User: A binder for this site on a thioesterase from Actinomycetota has to cover hydrophobic side chains on exposed strands while accommodating the charged and polar groups around them. Which side chains suit such a mixed surface?

The target is: MTVGYVAAVPVRWSDIDMYQHVNHATMVTILEEARVPFLREPFGADITTIGLLIADVRVTYKDQLRLADSPLQVTMWTKRLRAVDFTLGYEVRSIGAAPESKPAVIAESQLAAVHIEEQRLVRLSAQHREYLQRWLRE

The starting minibinder, of 79 residues, is: MSEQQFMFIEAAARRADRKGVRSLEAYFADYERQAEIDVAQVGEDGEDPAEYRAFSQKVIRWLWRLLSGSEEFQAHLRR

Predicted starting complex, target first:
């Protein structure tokens, strides 16, 4: 059973390419929009002190998504948790898809915690780690 | 430009002033020197310094792209 935080992300007409599919480059933006509510609880209070930087992102397209699939179901979880960084996993599905169905898009992103003023990597706090551990899976 | 990117650029300008650096080259030379000190400290704390160093290099590359693409930051260095 796949367990994760699910966000609904609307697809706009401007996200659609000439073949009537969600633009591949725009998918990265959709993933960014999805993780905002997921990460707001643990990191929102620190937003002016701790920056979350995308160090890497990987997107694998398994199937096409269209405007009618909106809002997309984006399931997120913690794939890896280290001292100064973590990796989120993503599965993107049409609104009508069952939770266990094959996702149309899979992705992962690696995020670093960086102290904005000092411009240095910082250790994730116990609170950050507790939240991310609740969503940990392989 | 995102709000977070703007905050990093402004913080970098303040850091450059504190360090007395006037060029991108000098800024990142100082940053890399500090990062290596941090790598050594991580090893003394029992964490894997090779993993820390590898990840620190990704952050350095991110900052380099941000700051080298900022006319505001480069103008700040020249004053």

Reply: We can compare each variant with the reference, meaning the best design so far, on which that variant is built. All structures and outcomes here are computed predictions, untested by experiment.

User: If you tried R14A in the binder, what would you anticipate for binding?

Reply: A predicted decline. Arg14, on the binder's first helix, forms a salt bridge with Glu117 in a target loop. Alanine makes no steady contact, and binder Arg18 loses its own bridge to Glu117 too.

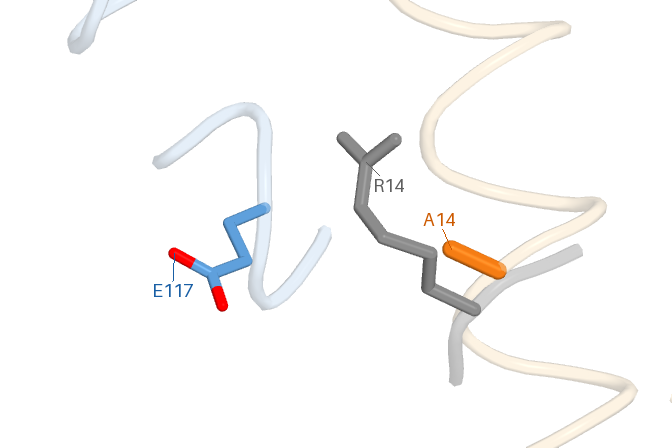
R14A beside target Glu117, with the old side chain in gray, the new one in orange and target residues in blue. Dashes in these pictures mark polar contacts in a single prediction; the discussion ignores those that don't recur across predictions.

User: Is R14K neutral as far as binding goes?

Reply: No, it is predicted to be detrimental. Lysine keeps the positive charge, yet the bridges from positions 14 and 18 to target Glu117 disappear. This suggests that arginine's reach or its forked guanidinium group matters beyond charge alone.

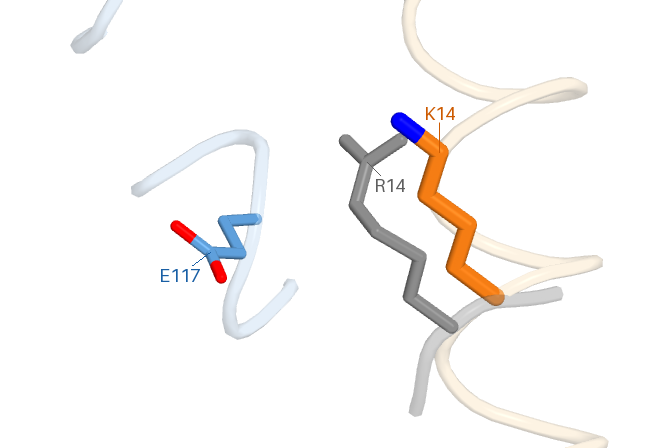
R14K with target Glu117.

User: Would Q4D disrupt binding to the target?

Reply: Yes, modelled binding suffers. Gln4, early in the first helix, rests against target Gly51 and hydrogen bonds to the backbone of target Leu52. Aspartate does neither, perhaps because it is shorter and lacks an amide to donate a hydrogen bond. Binder Met7 and Phe8 also lose some packing.

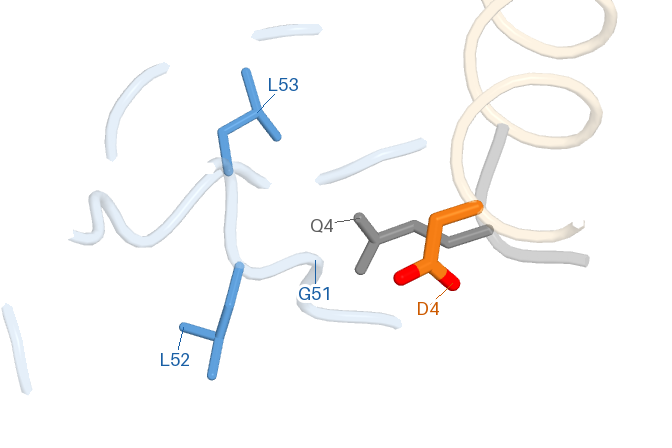
Q4D with target Gly51, Leu52 and Leu53.

User: What would you expect from F8Y?

Reply: Weaker predicted binding. Phe8, on the first helix, nestles among target Gly51, Leu53, Val114, Ile116 and Gln119, and its backbone hydrogen bonds to that glutamine. Tyrosine keeps only the Val114 and Ile116 contacts, so the added hydroxyl seems to fit this largely nonpolar patch poorly.

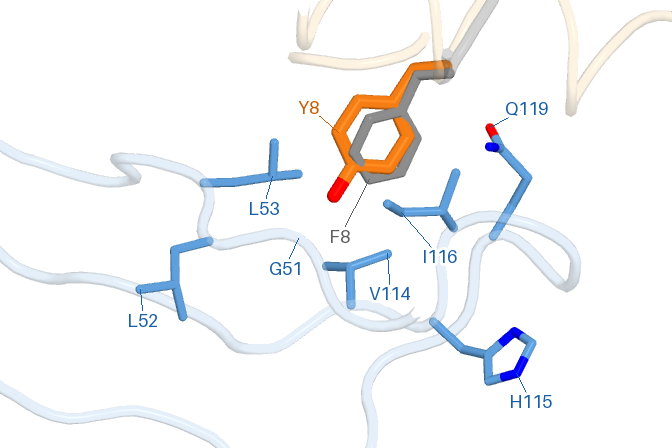
F8Y among target Gly51, Leu53, Val114, Ile116 and Gln119.

User: Is A11N a neutral mutation?

Reply: No, it lowers computed binding. Ala11, on the first helix, lies against target Ile116 and Glu117, as does asparagine. However, binder Arg14 loses its salt bridge to target Glu117, and binder Asp38 its bridge to target Arg120. The larger side chain may unsettle these pairings, although binder Arg18 gains one with target Glu118.

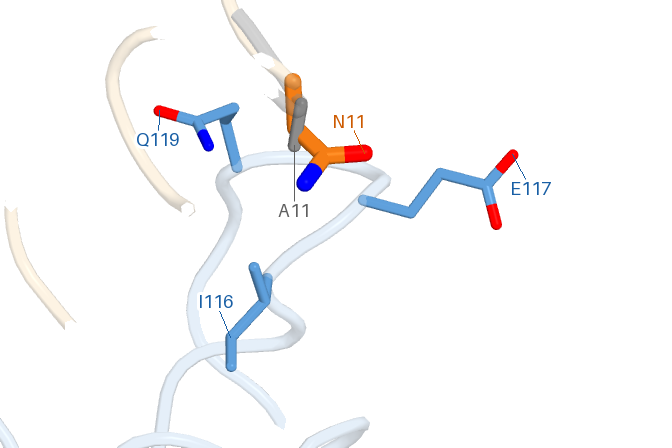
A11N with target Ile116, Glu117 and Gln119.

User: Would R14D interfere with binding?

Reply: Yes, binding is predicted to weaken. Aspartate puts a negative charge near target Glu117, where repulsion is plausible. The salt bridge goes, and binder Ala11 and Arg18 also lose their contacts with that glutamate.

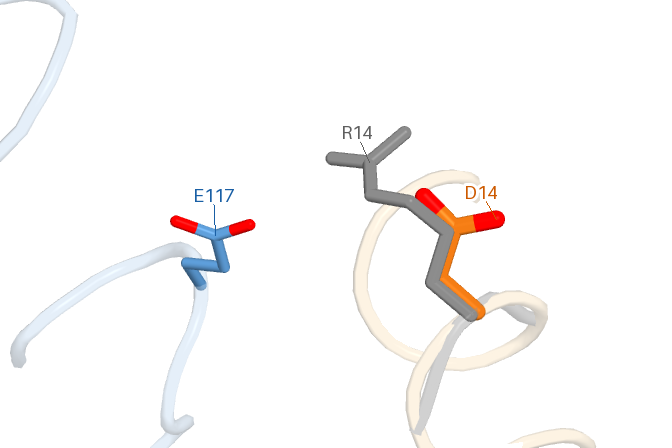
R14D with target Glu117.

User: What outcome would you anticipate for K58G?

Reply: Essentially no change in the prediction, so the reference stands. Lys58, on the third helix, touches target Ala55, forms a salt bridge with target Asp56 and hydrogen bonds to target Gln110. Glycine gives all this up. Those contacts may barely repay the cost of immobilizing and desolvating a lysine.

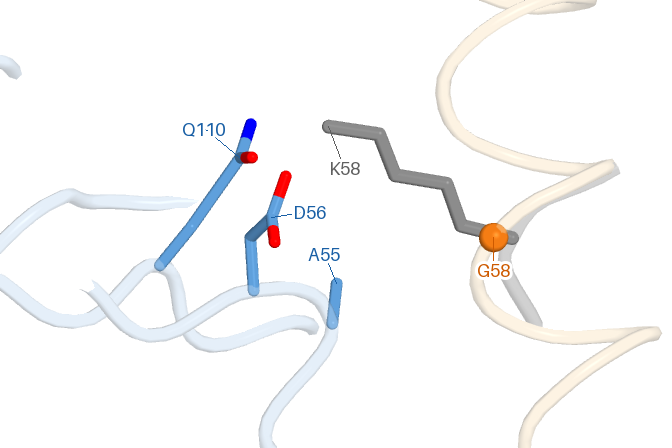
K58G with target Ala55, Asp56 and Gln110.

User: Is F8I neutral for binding?

Reply: No, it is expected to hurt. Isoleucine preserves the backbone hydrogen bond to target Gln119, but its side chain reaches only target Leu53. Though still hydrophobic, this shorter, branched residue apparently cannot cover the patch as the flat ring does.

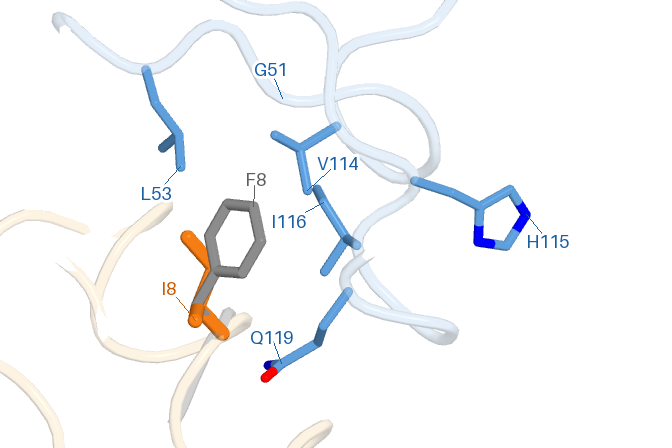
F8I among target Gly51, Leu53, Val114, Ile116 and Gln119.

User: Would A12W disrupt binding?

Reply: Yes, severely, according to the prediction. Ala12, on the first helix, only grazes target Gln119. With tryptophan the binder cannot be placed reliably on the target, leaving no new contacts to interpret. There may be too little room for a larger residue.

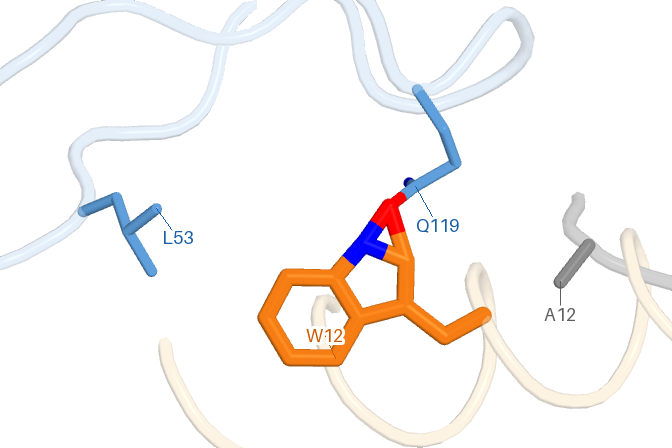
A12W with target Leu53 and Gln119.

User: And if you tried A12D?

Reply: A large predicted decline, again without a trustworthy bound arrangement. Aspartate is much smaller than tryptophan, but both exceed alanine, which fits a tight space beside target Gln119. Burying a charge could add to the cost.

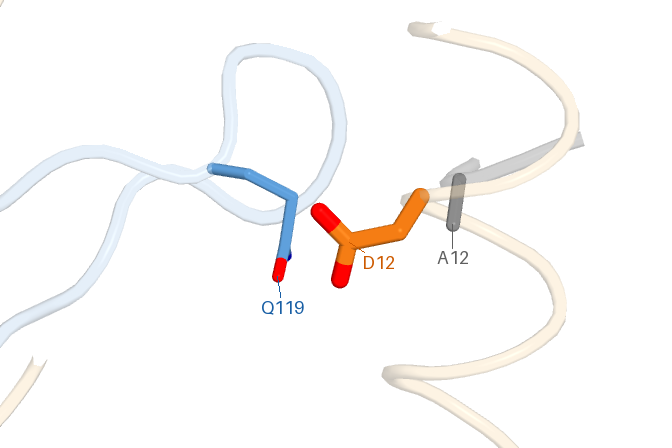
A12D with target Gln119.

User: Is S56Y a neutral change?

Reply: Yes, neutral as modelled, and it is not kept. Ser56, on the third helix, scarcely meets target Leu121, whereas tyrosine lies against it and hydrogen bonds to its backbone. Losses elsewhere may offset this: binder Glu47 gives up its salt bridge to target Arg123, and binder Val59 leaves target Val114.

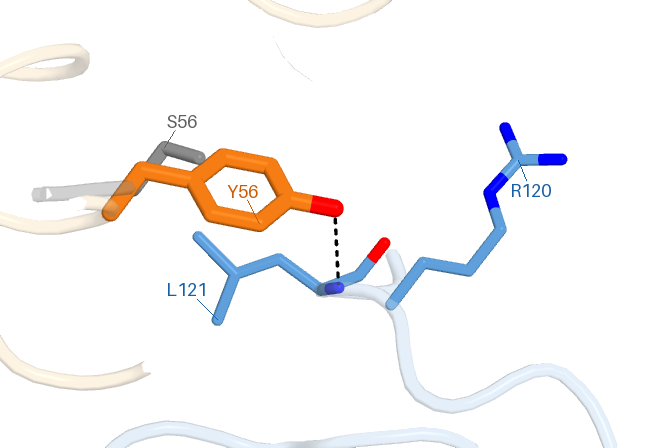
S56Y with target Arg120 and Leu121.

User: Would R14T disturb binding?

Reply: Yes, computed binding falls. Threonine finds no lasting partner, binder Ala11 loses touch with target Glu117, and binder Arg18 switches its salt bridge to target Glu118. Like the other replacements at position 14, it seems unable to hold Glu117 against the helix.

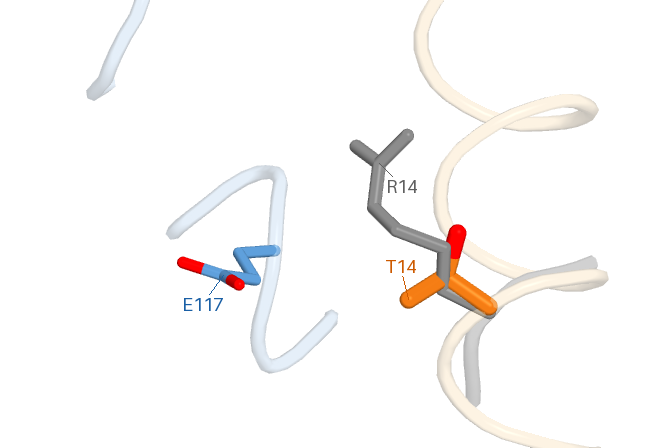
R14T with target Glu117.

User: What would you anticipate from F55L?

Reply: A large predicted improvement, making this variant the reference. Phe55, on the binder's third helix, contacts target Ala55, Val84, Asp85, Gln110, Ala112 and Leu121. Leucine retains only Asp85, Ala112 and Leu121. Elsewhere, binder Arg18 gains a hydrogen bond to the backbone of target Glu117, while binder Val59 leaves target Leu121. The contacts alone do not explain the gain; possibly leucine sits comfortably where the rigid ring is crowded.

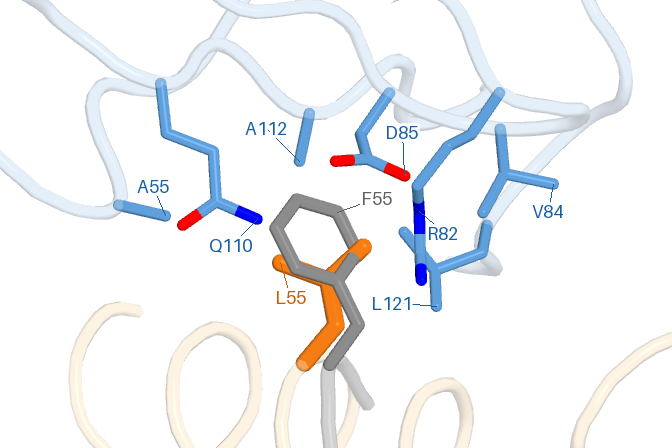
F55L among target Ala55, Val84, Asp85, Gln110, Ala112 and Leu121.

User: With F55L in place, is Y31L neutral?

Reply: No, it is predicted to be beneficial, and it joins F55L in the reference. Tyr31, on the second helix, leans on target Gln119 and hydrogen bonds to its backbone. Leucine hardly reaches that residue, but binder Arg15 gains a hydrogen bond to the backbone of target Glu118. The smaller side chain may let that loop settle better against the first helix.

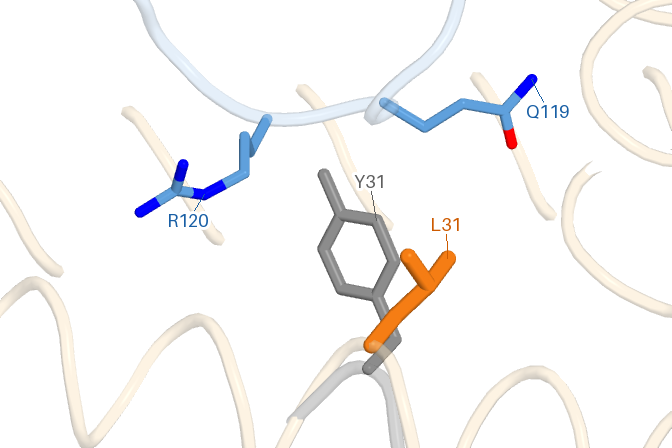
Y31L with target Gln119 and Arg120.

User: Would M7R disrupt binding?

Reply: No, predicted binding looks undisturbed, and the reference keeps methionine. Met7, on the first helix, lies against target Thr48 and Ile116. Arginine holds these contacts and adds target Ile47, so its long aliphatic stem presumably stands in for methionine.

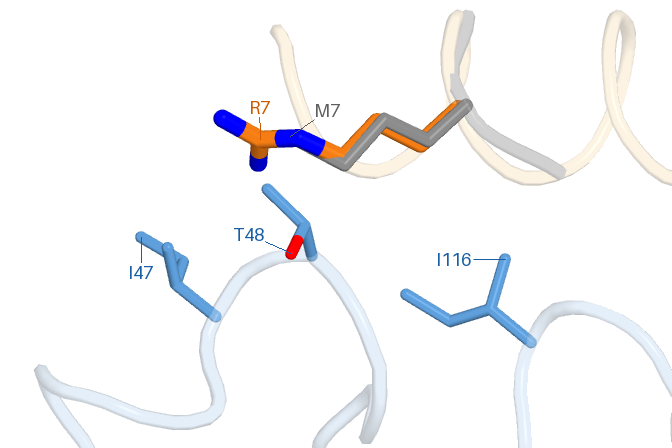
M7R with target Ile47, Thr48 and Ile116.

User: What outcome would you expect for W62V?

Reply: Essentially no change in computed binding, so it is not carried forward. Trp62, on the third helix, rests on target Leu53, and valine does too. Binder Leu63 shifts from target Gln119 to Leu53, and binder Lys58 gains a hydrogen bond to target Gln110. The large ring appears dispensable.

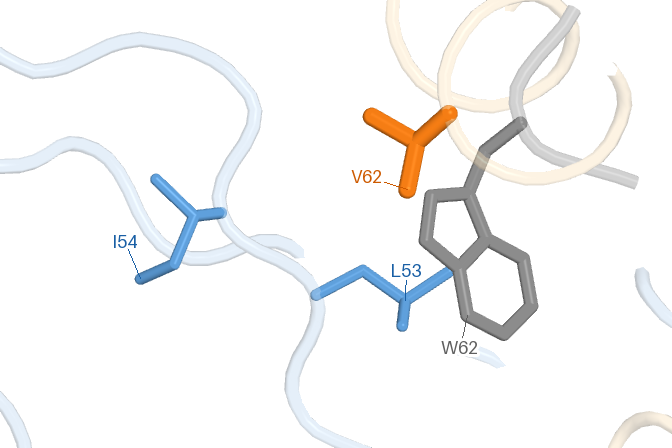
W62V with target Leu53 and Ile54.

User: Which design ranks highest overall?

Reply: The one carrying F55L and Y31L. It is predicted to bind far better than the start, with a confidently modelled interface.

Its sequence is: MSEQQFMFIEAAARRADRKGVRSLEAYFADLERQAEIDVAQVGEDGEDPAEYRALSQKVIRWLWRLLSGSEEFQAHLRR

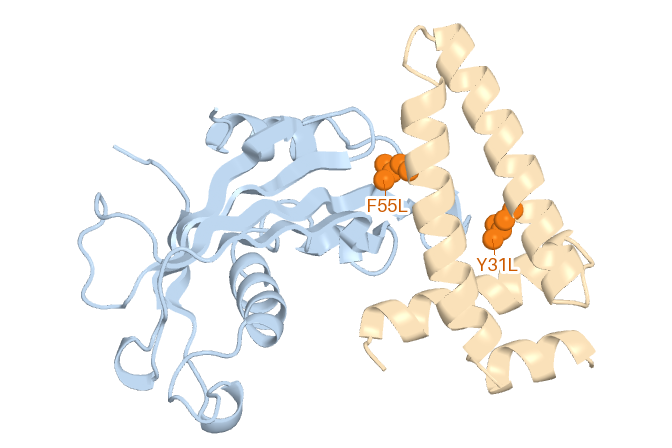
The whole final complex, with the target in pale blue, the binder in pale orange and the side chains that differ from the start as orange spheres.

User: So what does this target want from a binder?

Reply: The predictions favor well-fitted nonpolar side chains over the target's strands. Binder Phe8 covers the patch around target Leu53, Val114 and Ile116, where tyrosine and isoleucine both do worse. At binder positions 55 and 31, leucine is preferred to the original aromatic residues, despite touching less of the target.

Around that core, they favor binder Gln4 for the backbone of target Leu52, and binder Arg14 for target Glu117, where even lysine falls short. Binder positions 11 and 12 are best left as alanine. Avoid enlarging them, especially 12, and avoid aspartate at 4 or 14.

Binder positions 7, 56, 58 and 62 each tolerate the replacement tried. Across this interface, predicted binding appears to depend more on how a side chain fits than on how much it touches.